# An antibody Fv against a halobacterial HTH domain

An arginine on one of the target's helices is the landmark of this site, contacted by both chains of the starting antibody. The target is an HTH (helix-turn-helix) domain-containing protein from Halobacteria, possibly one domain of a longer chain. Every structure and binding effect described here is computed, not measured.

Target: MPRERNEESGKYTERYPPDTFVTALEELSGAATTQEVADEVGCAYRTAFAKLSELEDAGEITSRTVGNAYLWHPVSAE

Starting Fv: VH: QVQLVQSGAEVAKPGTSVKLSCKASGYNFDKYSYQWVKQRPGQGLEWIGTIILMDGKTGYAQKFQGKATLTADKSSKTVYMHLSSLASEDSAVYYCARQHAGIGIGFTYWGQGTSVTVSS VL: DIVMTQSHLSMSTSLGDPVSITCKASQDIDDYLAWYQQKPGQSPRRLIYSVSDRAIGVPDRFTGSGAGTDFTFTISSVQAEDLAVYYCQQVESLPYTFGGGTKLEIK

A model of the two together, with the target as the first chain:
């Protein structure tokens, strides 16, 4: 999936508020693949993956492999 | 919390070898690649090699082919770097670092570094 | 091997001033570019990945920009704790090469 570029400069510039990706998971009923989150936020796949991984490392969400994709979901779903 | 805890400082004689360790905490150890980076005193960062935990495949910078060998033990969540035929230029701090395999988002966590001193 | 060049070995600046550090790749690396900060006596810390994405916990005064072969890392208002060496790194293909580093000195 191509990175969005700043049309005026031709350079990559991106910024997301801290809770953007947690909110996206909530909008997707609490569990989603990386691609589903990227589509919800409107960002590149690698951006979504990196941000979700940061949340997982912080203990806020977790993931498991489903087929060929990661499924992300809140840790509290025990 | 994710942590990479490296083994203690090493003092070794020229011509010998050393095996450094890097123990990872946290979950999903298998979905990462682990990197080793060399830094000589007052010098920059030099990438040594990677090990991909999913399939055990390794890759090395040409300079470190035959010098460094990377292995991993999934049960102890530990990666290792073996340095052979030690010489004075091998005296450095060695870092391990973690990246998601196949994603290319940079090295997210770094160990504290292990000092290796090669002296007669 | 992809060579990453940081043309300035060191830069000196005043508190509160902006500073920009440049990095050039010897071939197109798309957006597979990260920036690291290494404070004296510490391990490196990733600040920026994918050219412009800020890692968690990194203040918004740190920004990255660029594309292809030419990349810039900017601190909009330098703070005392920003004394460090800054490295760019390509993660497009093995070997994952670093730039030579740019030391930021604060006066």
């Amino acid at each position: 999936m191509p990175r969005e570029r700043n049309e005026e400069s031709g350079k990559y510039t991106e910024r997301y508020p801290p809770d953007t990706f947690v909110t996206a998971l909530e909008e997707l009923s609490g569990a989603a693949t990386t691609q589903e989150v990227a589509d919800e936020v409107g960002c590149a796949y690698r951006t979504a993956f990196a941000k979700l991984s940061e949340l997982e490392d912080a203990g806020e969400i977790t993931s498991r492999t489903v087929g060929n994709a990661y499924l992300w979901h809140p840790v509290s779903a025990e | 919390q994710v942590q990479l805890v490296q083994s203690g400082a090493e003092v070794a004689k020229p011509g010998t070898s050393v095996k450094l360790s890097c123990k990872a905490s946290g979950y999903n150890f298998d979905k990462y690649s682990y990197q080793w980076v060399k830094q000589r005193p007052g010098q920059g960062l030099e990438w040594i090699g990677t090990i991909i935990l999913m399939d055990g495949k390794t890759g090395y910078a040409q300079k470190f082919q035959g010098k460094a060998t990377l292995t991993a033990d999934k049960s102890s969540k530990t990666v290792y770097m073996h340095l052979s035929s030690l010489a004075s230029e091998d005296s450095a701090v060695y870092y391990c670092a973690r990246q998601h395999a196949g994603i290319g988002i940079g090295f997210t966590y770094w160990g504290q570094g292990t000092s290796v001193t090669v002296s007669s | 091997d992809i060579v990453m060049t940081q043309s300035h070995l060191s830069m000196s600046t005043s508190l509160g001033d902006p500073v920009s550090i440049t990095c050039k790749a010897s071939q197109d690396i798309d957006d597979y570019l990260a920036w690291y900060q290494q404070k004296p006596g510490q391990s490196p810390r990733r600040l920026i990945y994918s050219v412009s994405d800020r890692a968690i916990g990194v203040p918004d005064r740190f920004t990255g920009s660029g594309a292809g072969t030419d990349f810039t890392f900017t601190i909009s208002s330098v703070q005392a704790e920003d004394l460090a060496v800054y490295y760019c790194q390509q993660v497009e293909s093995l070997p994952y090469t670093f730039g030579g580093g740019t030391k930021l000195e604060i006066k």

Heavy and light chain residues carry the prefixes H: and L:, target residues have none, and numbering is sequential along each chain.

The arginine is R46. In the starting model it meets CDR-H3, L:D31, L:Y32 and L:S50. The heavy chain also covers F49, A50, the acidic pair E56 and D57, and the strand residues S63 and Y70. The light chain reaches E54 and the N-terminal loops bearing R3, Y12 and R15. Each round alters the template, the best design so far, and is compared with it.

## The heavy chain at E56 and Y70

Round 1. With H:K31R/H:G102R, the binder is predicted to hold the target about as tightly as before. In CDR-H1, arginine repeats what lysine does: a salt bridge to E56, a hydrogen bond to S63 and packing against Y70. In CDR-H3, H:R102 only grazes Y70, while H:H100 loses S53 and H:I103 loses its backbone hydrogen bond to R46. The starting design remains the template.

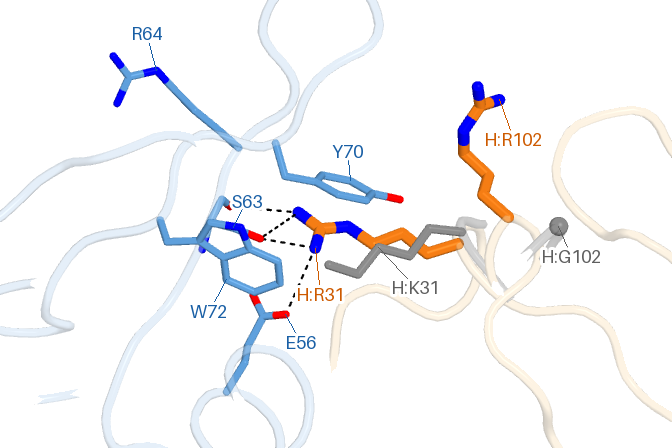
H:K31R/H:G102R near E56, S63 and Y70, with old side chains gray, new ones orange and target residues blue. Each close-up shows one of several predicted models, with close polar atoms joined by dashes; the text follows the consensus of the predictions, so the two can differ.

Round 2. If H:K31R/H:A101S/H:I105T/L:V51A goes ahead, the template is expected to be roughly matched, so it stays. Position H:101 has no steady contact either way. The smaller H:T105 scarcely reaches A50, and L:A51 lets go of Y12, which L:S52 now leans on. Neither hydrophobic contact seems essential here.

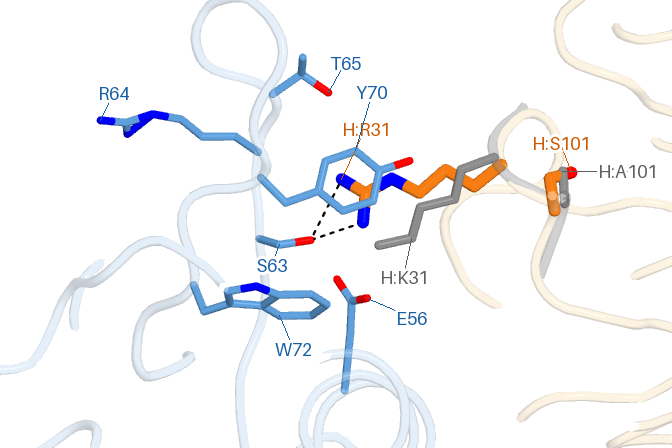
H:K31R/H:A101S, with E56, S63, R64 and Y70.

Round 3. In the calculation, H:K31W/H:I103W/L:S52K weakens binding and is set aside. No reliable pose emerges, so only the old contacts offer clues. Tryptophan cannot form a salt bridge to E56, a second tryptophan may crowd F49, and lysine brings positive charge to where L:S52 hydrogen-bonds to R3.

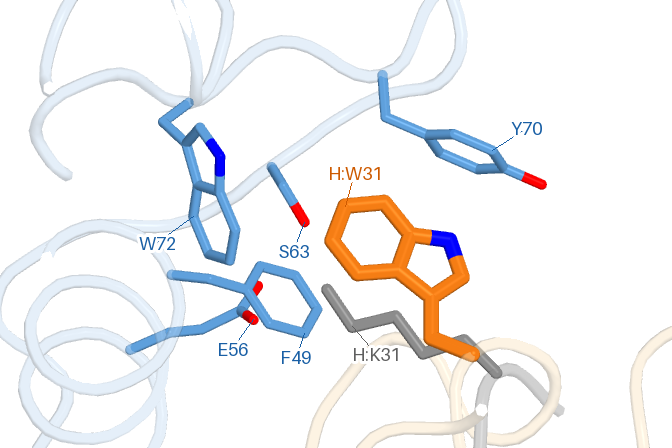
H:K31W beside E56, S63 and Y70.

Round 4. With H:K31H/H:I103V/H:I105T, modelled binding is about unchanged, and the template stands. The pose shifts. H:H31 keeps only the packing on Y70, H:V103 rests against R46 and F49, and H:T105 brushes R46 and A50. The salt bridge to E56 thus seems dispensable, at least in this combination.

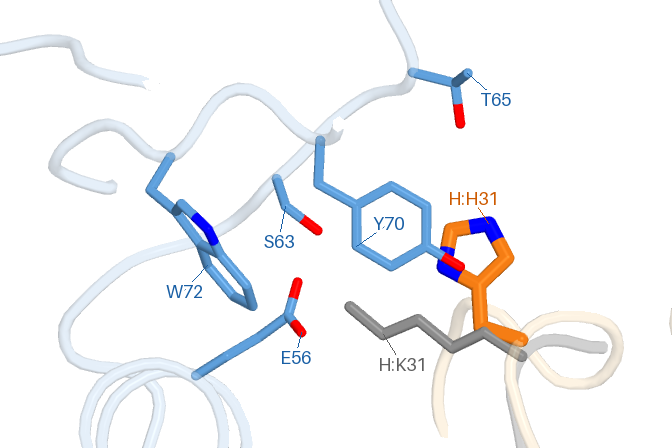
H:K31H among E56, S63, T65 and Y70.

## Both chains around R46

Round 5. If H:I103R/H:I105R/L:S50A/L:S52Y is introduced, the template is predicted to remain the better binder. The variant has no dependable pose. Two arginines replace the hydrophobic side chains on F49 and A50, close to the positive R46, and CDR-L2 gives up serines that hydrogen-bond to R46 and R3. Any of these could be costly.

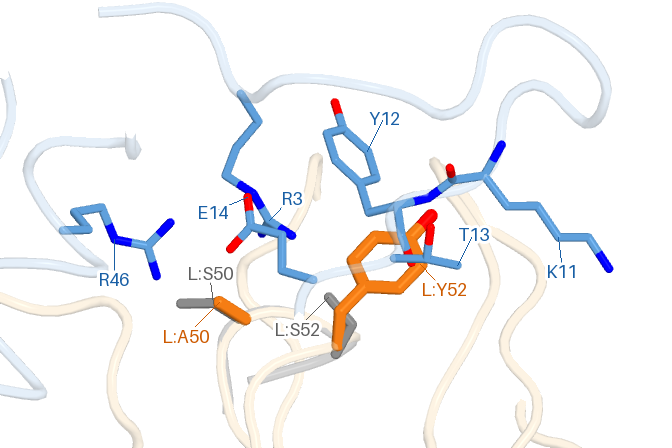
L:S52Y/L:S50A laid onto the template's pose, near R3, Y12, E14 and R46.

Round 6. In the model, H:K31R/H:G102R/H:G104A/L:Y32H strengthens binding, and the variant becomes the template. H:R31 keeps the lysine's contacts, and H:R102 now lies against Y70 and hydrogen-bonds to the backbone of N68. H:A104 retains the backbone bond to R46, while L:H32 in CDR-L1 adds a hydrogen bond to its packing on that residue. H:I103 gains Y45, although its backbone bond to R46 and the bond from H:Y109 to D57 are lost.

The two arginines alone make no predicted difference in round 1, so H:G104A, L:Y32H or both appear necessary for the gain. Alanine is less flexible than glycine and may steady the loop that presents H:R102.

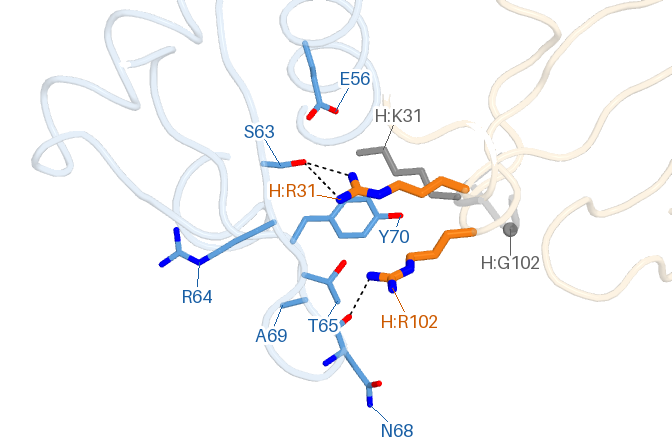
H:K31R/H:G102R facing E56, S63, N68 and Y70.

Round 7. With H:R98L/H:I103Y/L:A55I/L:I56A, the binder is expected to bind far less tightly, and the variant is dropped. Its placement is uncertain. Leucine cannot replace the salt bridge from H:R98 to D57, tyrosine adds bulk against Y45, R46 and F49, and L:A56 offers E54 less surface than isoleucine does. The blame cannot be apportioned.

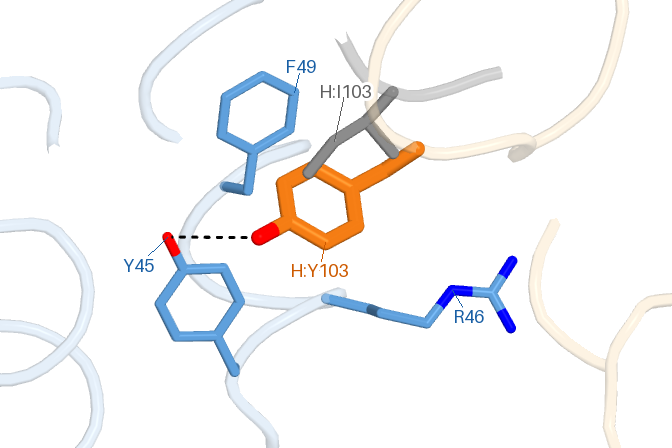
H:I103Y next to Y45, R46 and F49.

## The strands and the acidic helix

Round 8. If H:R31H/H:R102T/L:A55Q/L:I56V goes ahead, the template keeps its place as the stronger predicted binder. In a shifted pose, H:H31 contacts R64 and Y70 but loses E56 and S63. H:T102 only skims F49, giving up N68 and Y70, while the light chain substitutions change little beyond losing a backbone bond to E54. Since round 4 tolerates histidine at H:31, the shortened H:102 is the likelier cause.

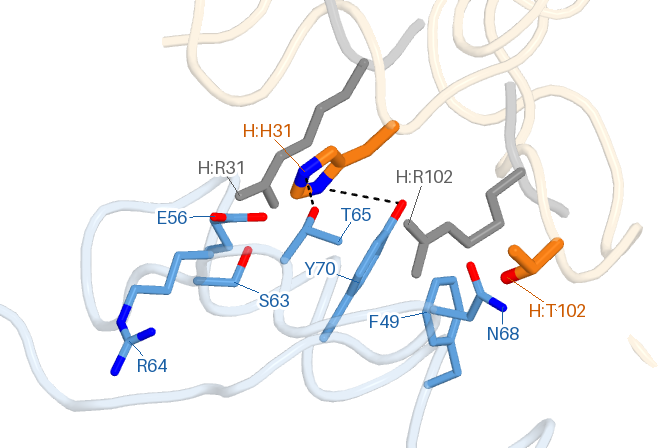
H:R31H/H:R102T, with F49, E56, R64, N68 and Y70.

Round 9. Computationally, H:Y27E/H:Y32F/L:S50M/L:D53R weakens binding, so it is not kept. The model settles on no clear pose. The two CDR-H1 tyrosines make only glancing contact with E56 and D57, but glutamate at H:27 would put like charges close together. In CDR-L2, the side chains that hydrogen-bond to R46 and T47 are replaced, one by an arginine that the nearby basic residues may repel.

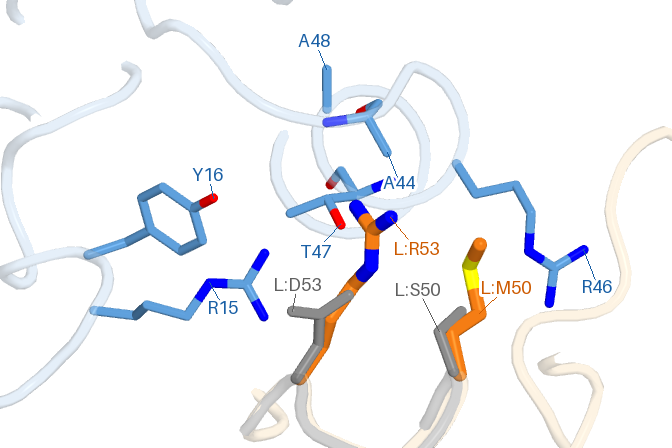
L:D53R/L:S50M overlaid on the template's pose, by R15, Y16, R46 and T47.

## The surface around R46 and F49

Round 10. With H:I103R/L:S50D, predicted binding falls sharply, and the template is retained. No trustworthy pose is found. Aspartate might seem a natural partner for R46, but L:D31 already pairs with it. Arginine at H:103, as in round 5, puts a positive charge beside R46 where isoleucine packs on Y45, R46 and F49. Neither substitution is tested alone.

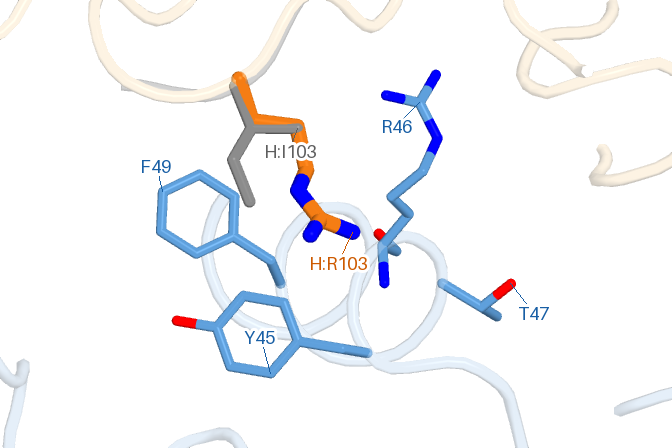
H:I103R superposed on the template's pose, with Y45, R46, T47 and F49.

Round 11. If H:Y27L/H:R31Q/L:D31Y is made, the template is expected to bind better and is kept. The variant cannot be placed with confidence. H:Y27 has little contact to lose, but the other substitutions remove the charges that pair with E56 and R46. Given round 4, the loss of L:D31 may matter more.

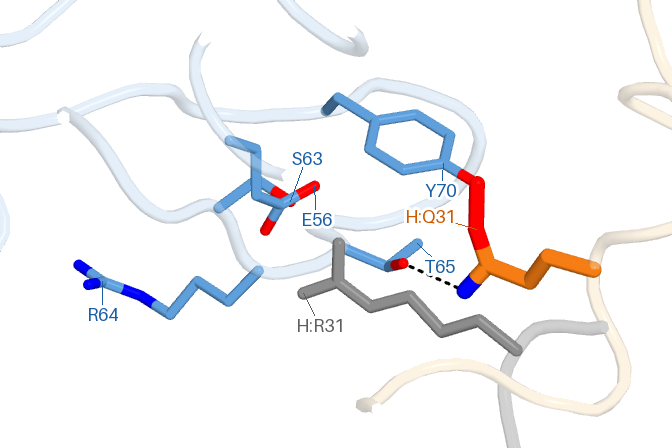
H:R31Q near E56, S63 and Y70.

Round 12. In the calculation, H:I103V/H:T108S/L:R54V strengthens binding, and all three substitutions enter the template. The contacts do not explain why. H:V103 keeps R46 and F49 but releases Y45, position H:108 has no steady contact, and L:V54 preserves a backbone hydrogen bond to K51. Removing a positive charge near K51 and R15 may help; H:I103V brings no predicted gain in the combination of round 4.

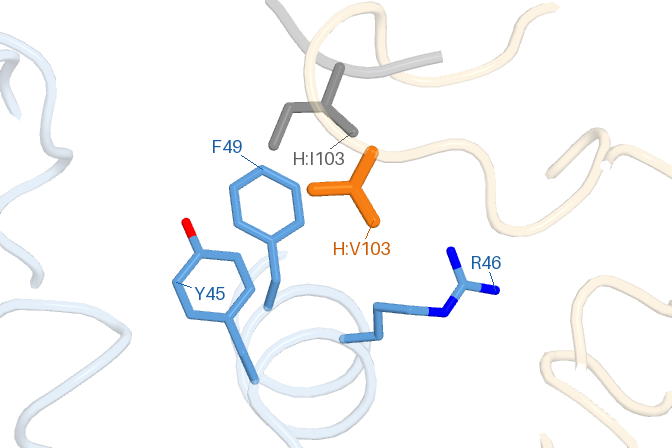
H:I103V against Y45, R46 and F49.

Round 13. With H:H100L/L:S50M/L:V51A, the binder is predicted to hold less tightly, and the template is unchanged. The pose moves: H:L100 keeps F49 but trades Y70 for S53, and L:M50 packs on R46 and T47 where serine hydrogen-bonds to R3 and R46. Position L:51 makes no steady contact before or after. H:R102 loses N68 and Y70, and L:H32 its hydrogen bond to R46, which new contacts between L:Y49 and K51 apparently fail to offset.

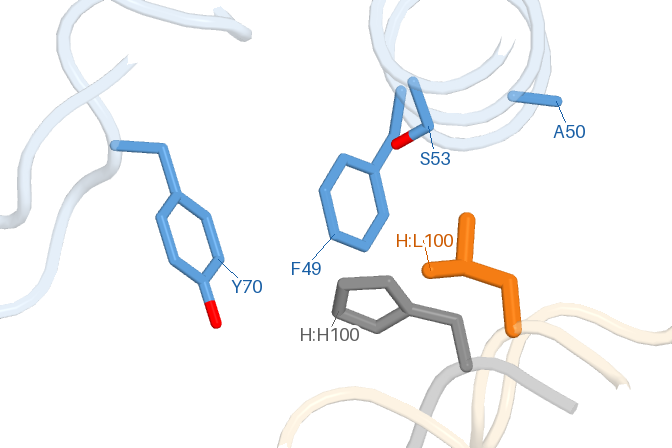
H:H100L, with F49, A50, S53 and Y70.

Round 14. If H:H100M/L:Y49E/L:V51E/L:A55Y goes ahead, the template stays as by far the better predicted binder. The pose is unresolved. Methionine removes the ring lying against F49 and Y70. Glutamate at framework position L:49 replaces a tyrosine that covers A50 and hydrogen-bonds to E54, probably setting acid against acid. L:51 and L:55 have little contact to lose, though added charge or bulk could also interfere.

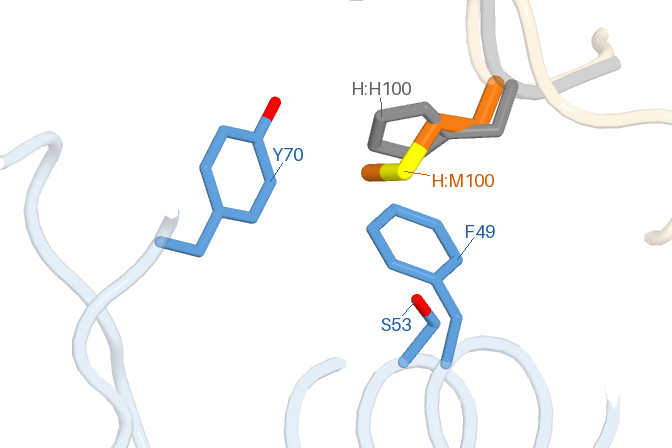
H:H100M placed on the template's pose, beside F49, S53 and Y70.

## From the N68 loop to the N-terminal loops

Round 15. In the model, H:R31N/H:R102V/H:V103L greatly weakens binding and is discarded. No convincing pose results. Asparagine lacks the charge that pairs with E56, and valine can neither span F49 and Y70 as H:R102 does nor offer a side-chain hydrogen bond to N68. Leucine may also fit R46 and F49 less well than a β-branched residue.

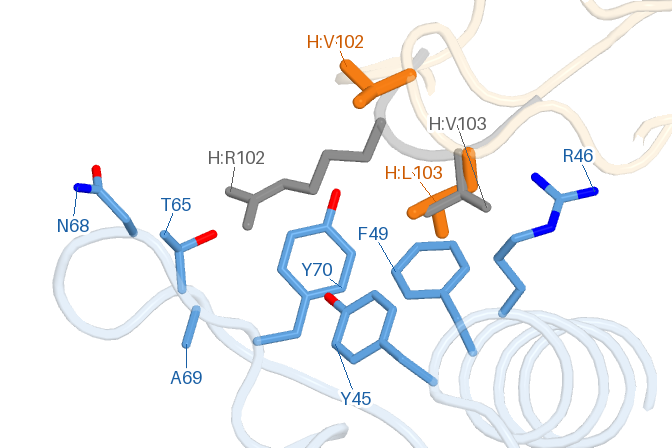
H:R102V/H:V103L set onto the template's pose, near R46, F49, N68 and Y70.

Round 16. With H:R98G/H:A104V/L:S52H, expected binding is much weaker, so the template holds. The pose shifts as glycine abandons the salt bridge to D57, and H:H100 leaves Y70. H:V104 keeps the backbone bond to R46, and L:H52 exchanges R3 for K11 and Y12. New hydrogen bonds from CDR-H1 to E56 and D57 do not appear to compensate. Together with round 7, this suggests that H:R98 matters, without isolating it.

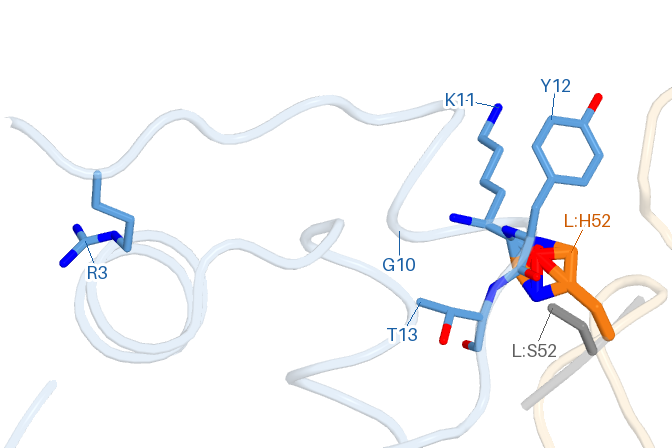
L:S52H among R3, K11, Y12 and T13.

Round 17. If H:R102G/H:I105T is introduced, the template is predicted to bind far better and remains in place. Glycine loses all contact with F49, Y70 and N68, and H:H100 slips from Y70 to S53. H:T105 only brushes R46 and A50. Because H:I105T is tolerated in rounds 2 and 4, on the starting design, the missing arginine is the more probable cause.

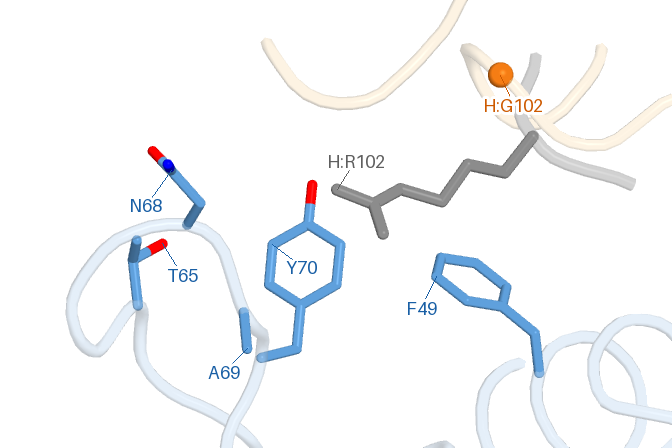
H:R102G, with F49, N68 and Y70.

Round 18. Computationally, H:M54E/L:D53E strengthens binding greatly, and the variant becomes the template. Position H:54, in CDR-H2, has no steady contact in either form. L:D53 pairs with R3 and contacts T47; glutamate, one methylene longer, leaves T47 and bridges both R3 and K51. It also packs on R15 and K51 and hydrogen-bonds to the backbone of Y16, despite the like charge of E14 nearby. In CDR-L1, L:D30 gains Y12 and L:D31 a salt bridge to R3. The longer reach into this basic patch is the likely explanation, although a contribution from H:M54E is not excluded.

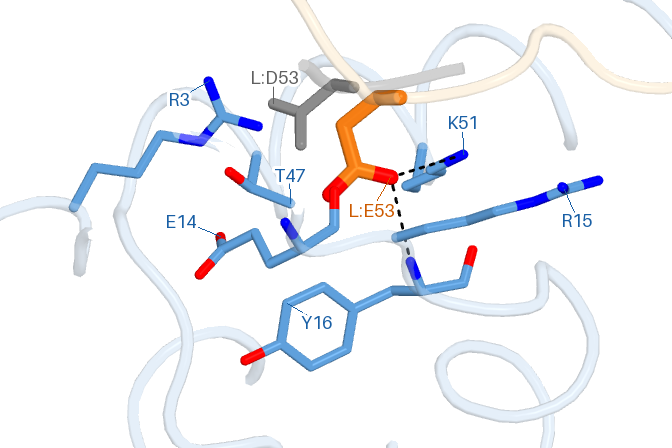
L:D53E among R3, E14, R15, Y16, T47 and K51.

## The whole interface

The best design is that of round 18, with a confidently modelled interface and far stronger predicted binding than the start. It carries H:K31R/H:M54E/H:G102R/H:I103V/H:G104A/H:T108S and L:Y32H/L:D53E/L:R54V.

Final Fv: VH: QVQLVQSGAEVAKPGTSVKLSCKASGYNFDRYSYQWVKQRPGQGLEWIGTIILEDGKTGYAQKFQGKATLTADKSSKTVYMHLSSLASEDSAVYYCARQHARVAIGFSYWGQGTSVTVSS VL: DIVMTQSHLSMSTSLGDPVSITCKASQDIDDHLAWYQQKPGQSPRRLIYSVSEVAIGVPDRFTGSGAGTDFTFTISSVQAEDLAVYYCQQVESLPYTFGGGTKLEIK

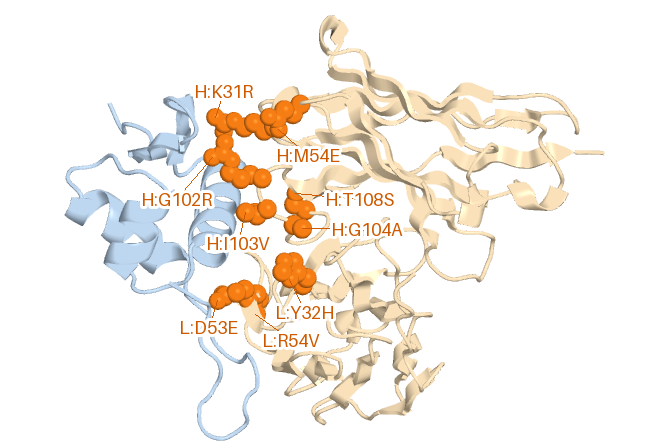
The final complex, with the target pale blue, the binder pale orange and side chains that differ from the start as orange spheres.

The predictions favor a binder that matches the charge of each part of the site. The basic patch of R3, R5, R15, R46 and K51 calls for light chain acids at L:30, L:31, L:53 and L:60, with glutamate preferred at L:53. The acidic helix calls for arginines, H:R98 at D57 and L:R46 at E54, with L:Y49 also bonding to E54. At H:31, lysine or arginine pairs with E56, though histidine can be tolerated.

Between these regions, the models favor H:H100 and a long arginine at H:102 against F49 and Y70, supported by H:A104, L:H32 or both. Around R46 they favor valine or isoleucine at H:103 and small serines at L:50 and L:52.

Designs tend to fare worse with aromatic bulk or positive charge at H:103, large side chains at L:50 or L:52, acids facing E54 or E56, or the loss of H:R98 or an established H:R102. All of these are tested in combinations, so each is an inference from the predictions.